# Design review: a nanobody against YhbY

The target is the ribosome assembly RNA-binding protein YhbY from Myxococcia.

Target sequence: MSSKLTPRQLRDLRGQGHKLKALVRIGKDGINDSVIAAVDRALSDHELVKVKLIQGCLLDKDEAAQALAKDTRSILVQRIGRTSLLFRKKPPEKKQEKKPVKKPVKKLGGKLGGKPGRKPGKRPLRKDR

Starting nanobody, numbered sequentially along the chain: QVQLVESGGGLVQAGGSLRLSCAASGFPISKYYTAWYRQAPGKEREWVAAIGLRDGTTKYADSVKGRFTISRDNAKNTVYLQMNSLKPEDTAVYYCYVLRNRAYWGQGTQVTVSA

In silico complex, binder last:
Amino acid sequence: MSSKLTPRQLRDLRGQGHKLKALVRIGKDGINDSVIAAVDRALSDHELVKVKLIQGCLLDKDEAAQALAKDTRSILVQRIGRTSLLFRKKPPEKKQEKKPVKKPVKKLGGKLGGKPGRKPGKRPLRKDR
Amino acid sequence: QVQLVESGGGLVQAGGSLRLSCAASGFPISKYYTAWYRQAPGKEREWVAAIGLRDGTTKYADSVKGRFTISRDNAKNTVYLQMNSLKPEDTAVYYCYVLRNRAYWGQGTQVTVSA
């Protein structure tokens, strides 16, 4: 359950997304670890990313859109046809960490193991679930 | 809960055949994109074949086209990979893959092709 966007925020993001070109394209190879890593990097760089299923891709467009959002922990802002618009707010430019900054910016929360601690593809042989 | 169980792997001599099975539970496999991937030691997982949910269109990696056939038996909720004319280069762990609101992977089954 990622944070929800208000209807106004969603409309604004859809408007911004209209002019974007797809940064990630998915072909016959489907959504694998490499695709997820590419989308994750794009979201870290740009926050609002368009992904397109190109010709040759056999994925169902609704399932693909949901999987992309879920597996990158992003919000699916819009799906039109074979194109999905994803949003994930990037963390503040860091630096920060460590040091004492005692600015009360903290919420200890935030799975701080966000990007760097996740090991995508590290468990291809797990079968519990 | 989605579970995917592969079977049918084993040791076979070059030129031989094996049929892999991927039995799904928790959902009807025919509604979703299903694929086989494989991973040889020291290499990244590579896509091998897929069958789509609409008209059952199949696609294959160039390295296996003509030798491997993916198929689906909806009554058994199972997807198969028939592998013929096996080569030592086909040696790998083979994984079933289903895309259903997220990617699901089976546990893998070993295929070893001896020269």

All structures and binding changes here are computed predictions, not measurements.

## Round 1: Y32L and R100Y

Given Y32L in CDR1 and R100Y in CDR3, the model expects weaker binding than for the starting design. Binder Y32 rests against target E63, which binder R100 only grazes. The variant has no reliable pose, so neither mutation can be blamed individually. The starting design remains the baseline.

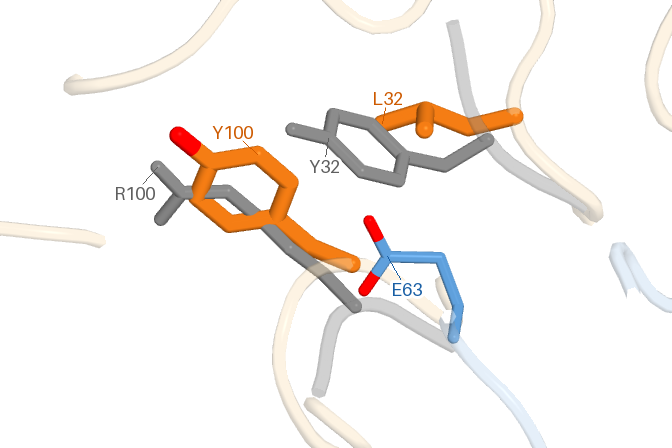
Y32L and R100Y are overlaid on the baseline pose near target E63, with old side chains gray, new ones orange and target residues blue. In every panel, a dashed line is a polar contact in that particular model; some don't hold up in repeat predictions, and the text doesn't count them.

## Round 2: G52A

After G52A in CDR2, the predicted affinity is lower. The glycine makes only marginal contact with target L58, and with alanine the model cannot place the nanobody confidently. The added methyl may be hard to accommodate in this design, although the contacts do not show why. The baseline stands.

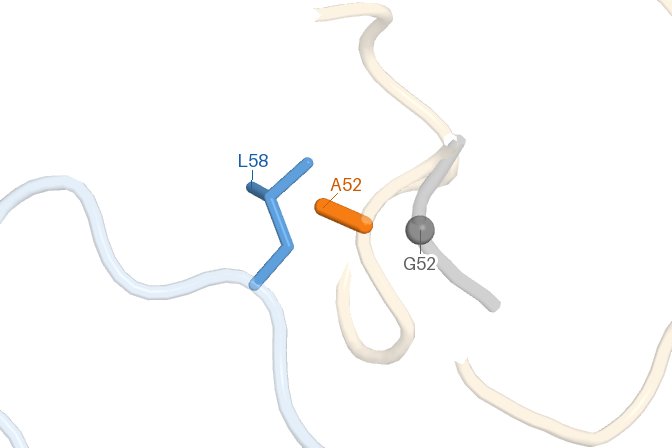
G52A is overlaid on the baseline pose beside target L58.

## Round 3: Y97F

With Y97F applied in CDR3, binding is predicted to be reduced. The tyrosine lies against target I31 and hydrogen-bonds to its backbone. Phenylalanine keeps the ring but lacks the hydroxyl, and the pose becomes uncertain, which suggests that the hydrogen bond helps position the binder. Y97 stays.

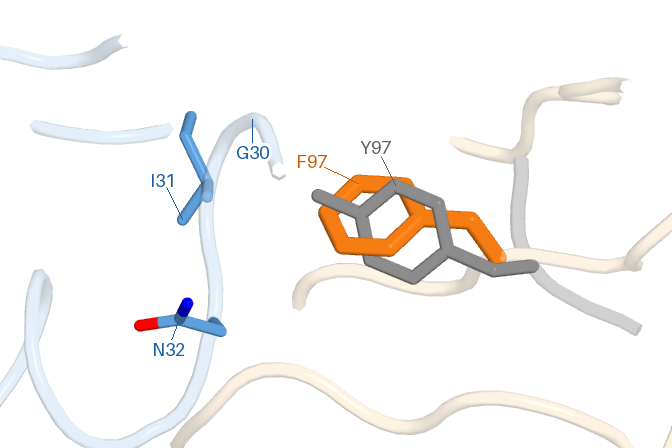
Y97F is shown with target G30, I31 and N32.

## Round 4: L99Y and R102P

Given L99Y and R102P, both in CDR3, the expected binding is diminished. Binder L99 sits in a hydrophobic patch of target I31, L59, A64 and A67, while binder R102 leans on target K70 and forms a salt bridge with target D71.

No dependable pose emerges. Tyrosine may be too bulky for the patch, and proline removes a charge while constraining the loop, but the effects cannot be separated. Both mutations are dropped.

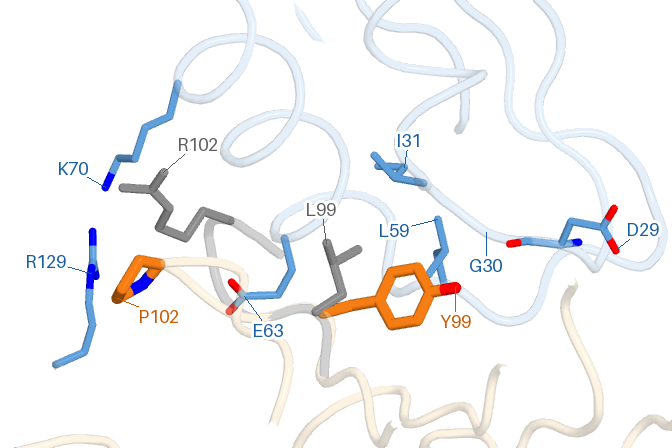
L99Y and R102P are overlaid on the baseline pose, with target residues including I31, L59, E63 and K70.

## Round 5: A103R

After A103R in CDR3, the computed affinity is higher. Alanine offers a backbone hydrogen bond to target D71. Arginine forms salt bridges with target D33 and D71 and also lies against target I31, so a long, positive side chain appears to suit this acidic edge of the hydrophobic patch.

The pose shifts as well. Binder D62 gains a salt bridge with target K28, and binder L99 reaches target E63. In exchange, binder Y33 loses its hydrogen bond to the target K28 backbone, and binder R102 gives up target D71. A103R enters the baseline.

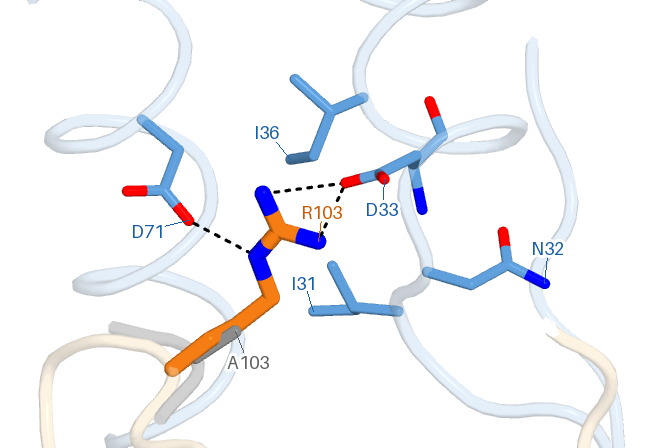
A103R is shown with target I31, N32, D33, I36 and D71.

## Round 6: Y97V

With Y97V applied, modelled binding is sharply reduced. Valine is short and has no hydroxyl, so it cannot reproduce the tyrosine's hydrogen bond to the target I31 backbone. As with phenylalanine, the model finds no convincing pose, again pointing to that bond. The baseline keeps Y97.

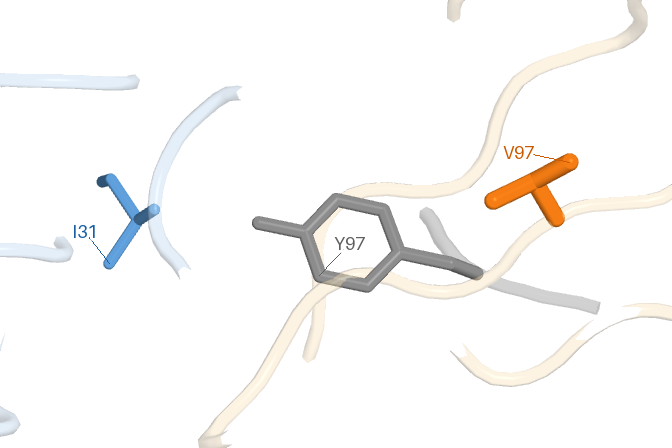
Y97V is shown beside target I31.

## Round 7: Y32E

Given Y32E in CDR1, the model expects much weaker binding. An aromatic ring resting on target E63 gives way to a negative charge. Repulsion between the glutamates is plausible, as is the simple loss of ring packing, but the pose is too uncertain to tell. Y32 is retained.

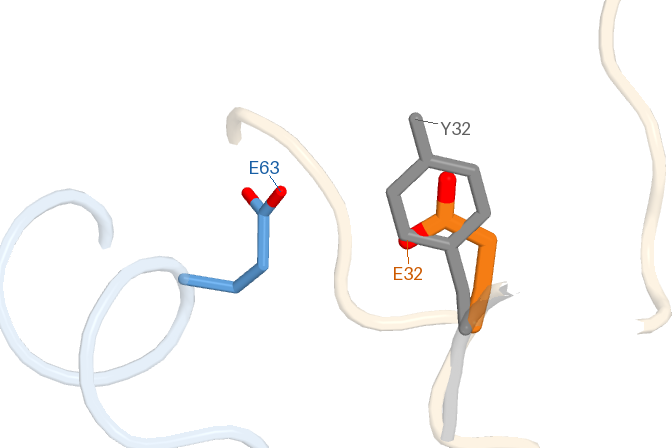
Y32E is overlaid on the baseline pose beside target E63.

## Round 8: R103G

After R103G, the predicted affinity is far lower. Glycine has no side chain to pair with target D33 and D71 or to cover target I31, and it may also loosen CDR3. The variant cannot be placed reliably, and arginine stays.

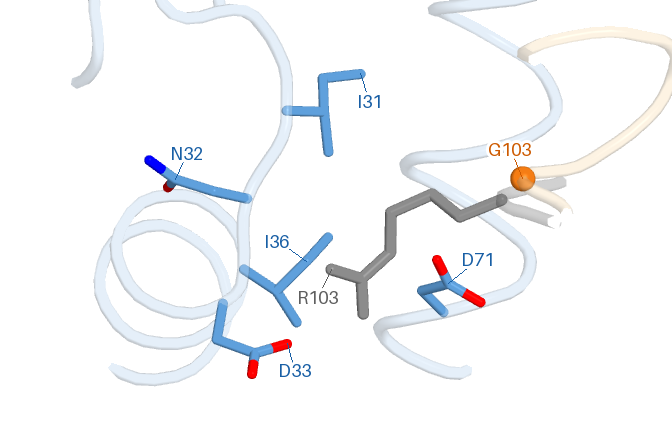
R103G is overlaid on the baseline pose with target I31, N32, D33, I36 and D71.

## Round 9: L53S

With L53S applied in CDR2, binding is predicted to be enhanced. Leucine presses against target D60, whereas serine only brushes it in this structure. The likely benefit is that a charged carboxylate no longer has a bulky hydrophobic neighbor restricting its access to water. L53S joins A103R in the baseline.

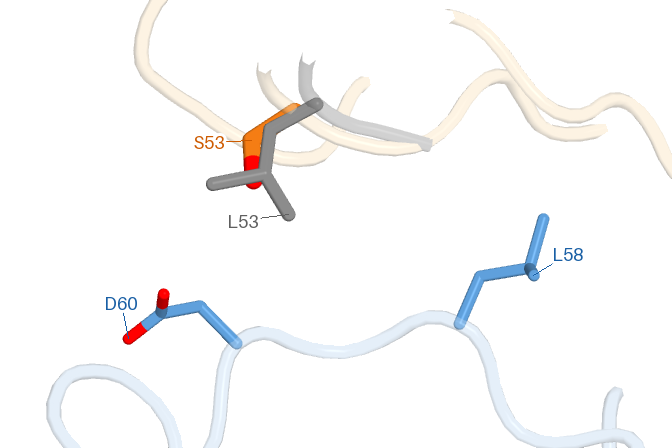
L53S is shown with target L58 and D60.

## Round 10: T58S and R103S

Given T58S in CDR2 and R103S in CDR3, the expected binding is greatly diminished. Binder T58 hardly meets target L58, while binder R103 contacts target I31 and bridges target D33 and D71. The variant has no trustworthy pose. Round 8 makes the loss of arginine the likelier cause, though T58S is not tested alone. Neither is kept.

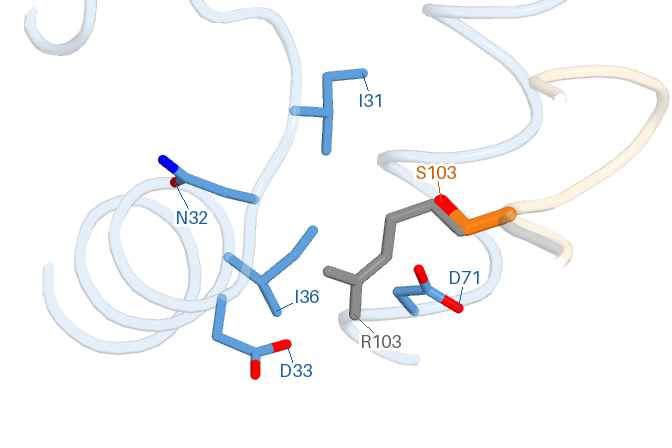
R103S is overlaid on the baseline pose with target I31, N32, D33, I36 and D71.

## Round 11: G52A and N101G

After G52A in CDR2 and N101G in CDR3, the modelled affinity is higher. Binder A52 now sits against target L58, which glycine scarcely reaches. Binder G101 keeps the backbone hydrogen bond to target E63, loses the asparagine's contact with target Q66, and restores the starting design's backbone-to-backbone bond with target A67. Framework R45 also regains a salt bridge with target D33.

G52A alone is unfavorable in round 2, so either N101G outweighs it or the altered background now accommodates the methyl. Neither mutation can take sole credit, and both enter the baseline.

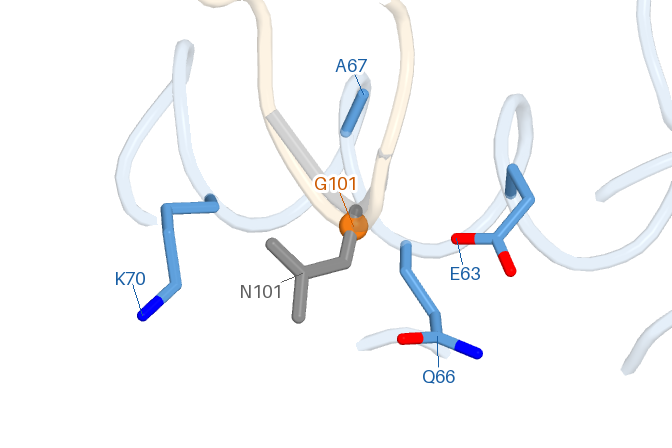
N101G is shown with target E63, Q66, A67 and K70.

## Round 12: Y32S and Y97W

With Y32S and Y97W applied, computed binding is strongly reduced. Binder S32 loses the tyrosine's contact with target E63 and finds no stable replacement. Binder W97 lies against target I31 and L59 but lacks the hydrogen bond to the I31 backbone. The backbone of binder Y33 also loses its bond to target D60. Added hydrophobic contact apparently does not repay these combined losses, and both tyrosines stay.

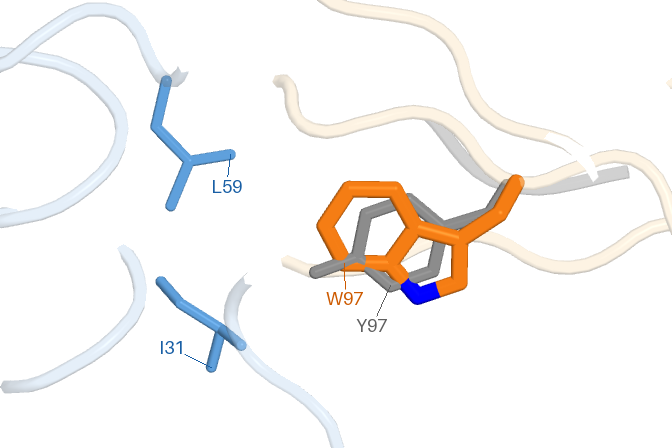
Y97W is shown with target I31 and L59.

## Round 13: R54Y

Given R54Y in CDR2, the model expects essentially unaltered binding. Arginine has no persistent contact with the target, and tyrosine only skims target L58. The position seems peripheral in this pose, and the baseline keeps R54.

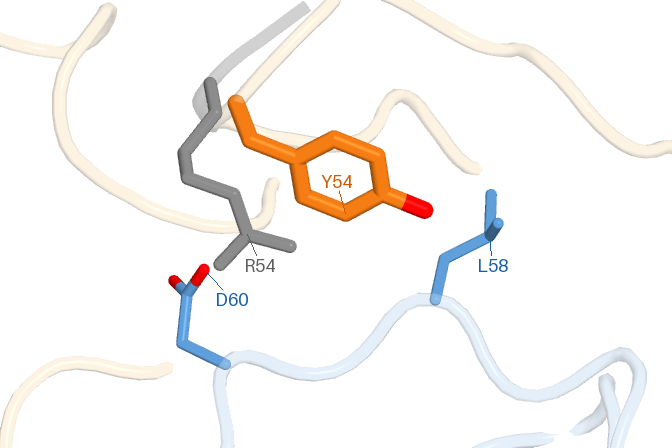
R54Y is shown with target L58 and D60.

## Round 14: R103A

After R103A, the predicted affinity is lower. Arginine by now contacts target I31 and I36 as well as bridging target D33 and D71, whereas alanine barely reaches target A67 and D71. The bond from the binder Y33 backbone to target D60 also disappears. This reversion suggests that arginine still matters alongside the later mutations, so R103 remains.

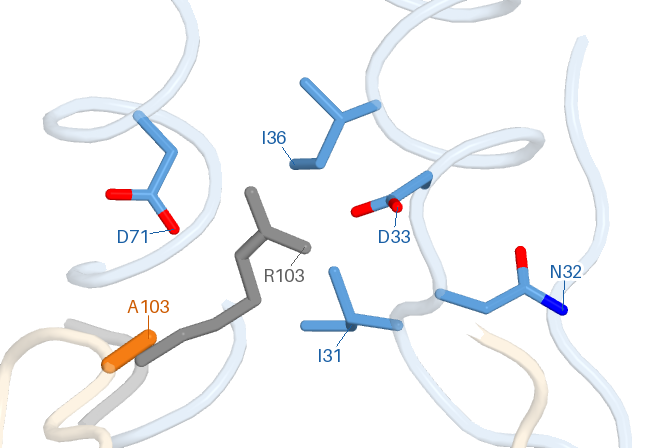
R103A is shown with target I31, N32, D33, I36 and D71.

## Round 15: S53T

With S53T applied, predicted binding is roughly maintained. In the current baseline, binder S53 hydrogen-bonds to target D60. Threonine makes only slight contact there, and the binder Y33 backbone loses its own bond to D60. The contacts do not explain why this costs so little, but the result fits the idea that removing leucine matters more than serine's bond. S53 is kept.

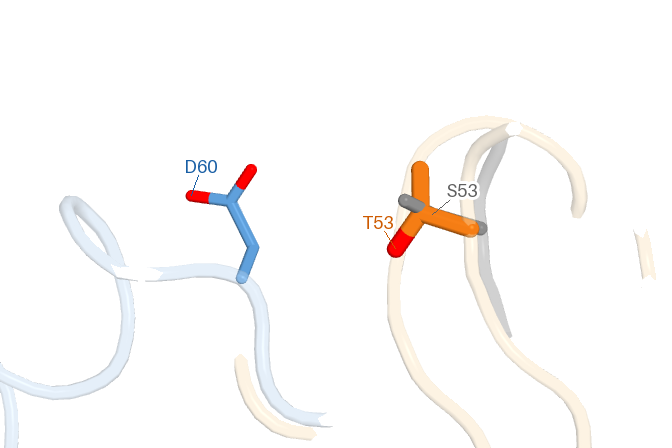
S53T is shown beside target D60.

## The final design

The best design is the one from round 11, carrying G52A, L53S, N101G and A103R. Its predicted binding is far better than that of the starting nanobody, and its interface is modelled with confidence.

Final sequence: QVQLVESGGGLVQAGGSLRLSCAASGFPISKYYTAWYRQAPGKEREWVAAIASRDGTTKYADSVKGRFTISRDNAKNTVYLQMNSLKPEDTAVYYCYVLRGRRYWGQGTQVTVSA

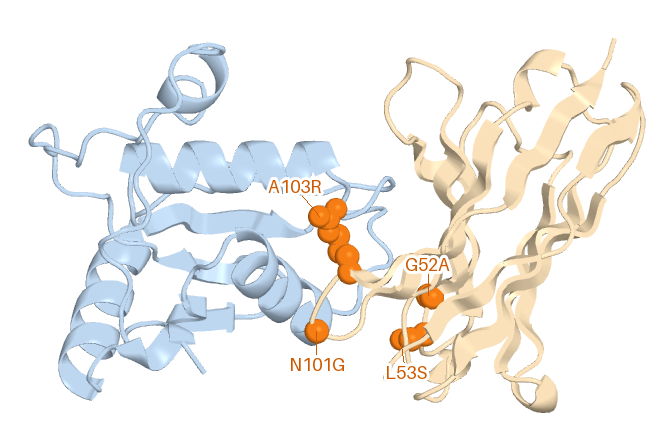
The final complex is shown with the target pale blue, the binder pale orange and the side chains that differ from the start as orange spheres.

## What this target wants from a binder

The predictions favor a CDR3 that covers the hydrophobic patch around target I31 and satisfies the polar groups beside it. The clearest preferences are arginine at binder position 103, pairing with target D33 and D71, and tyrosine at 97, bonding to the target I31 backbone. Binder L99 fills the patch, although it is never varied alone. In CDR1, tyrosine at 32 is favored against target E63.

Near target L58 and D60, the predictions favor a small polar residue at binder position 53 and accept arginine or tyrosine at 54. Alanine at 52 and glycine at 101 are supported only as a pair. Binder Y33, Y37, R45, W47 and D62 also make contacts, but their importance is untested.

The changes to avoid, on these predictions, are a short, uncharged residue at binder position 103, loss of the tyrosine hydroxyl at 97, glutamate at 32, and leucine at 53 against target D60.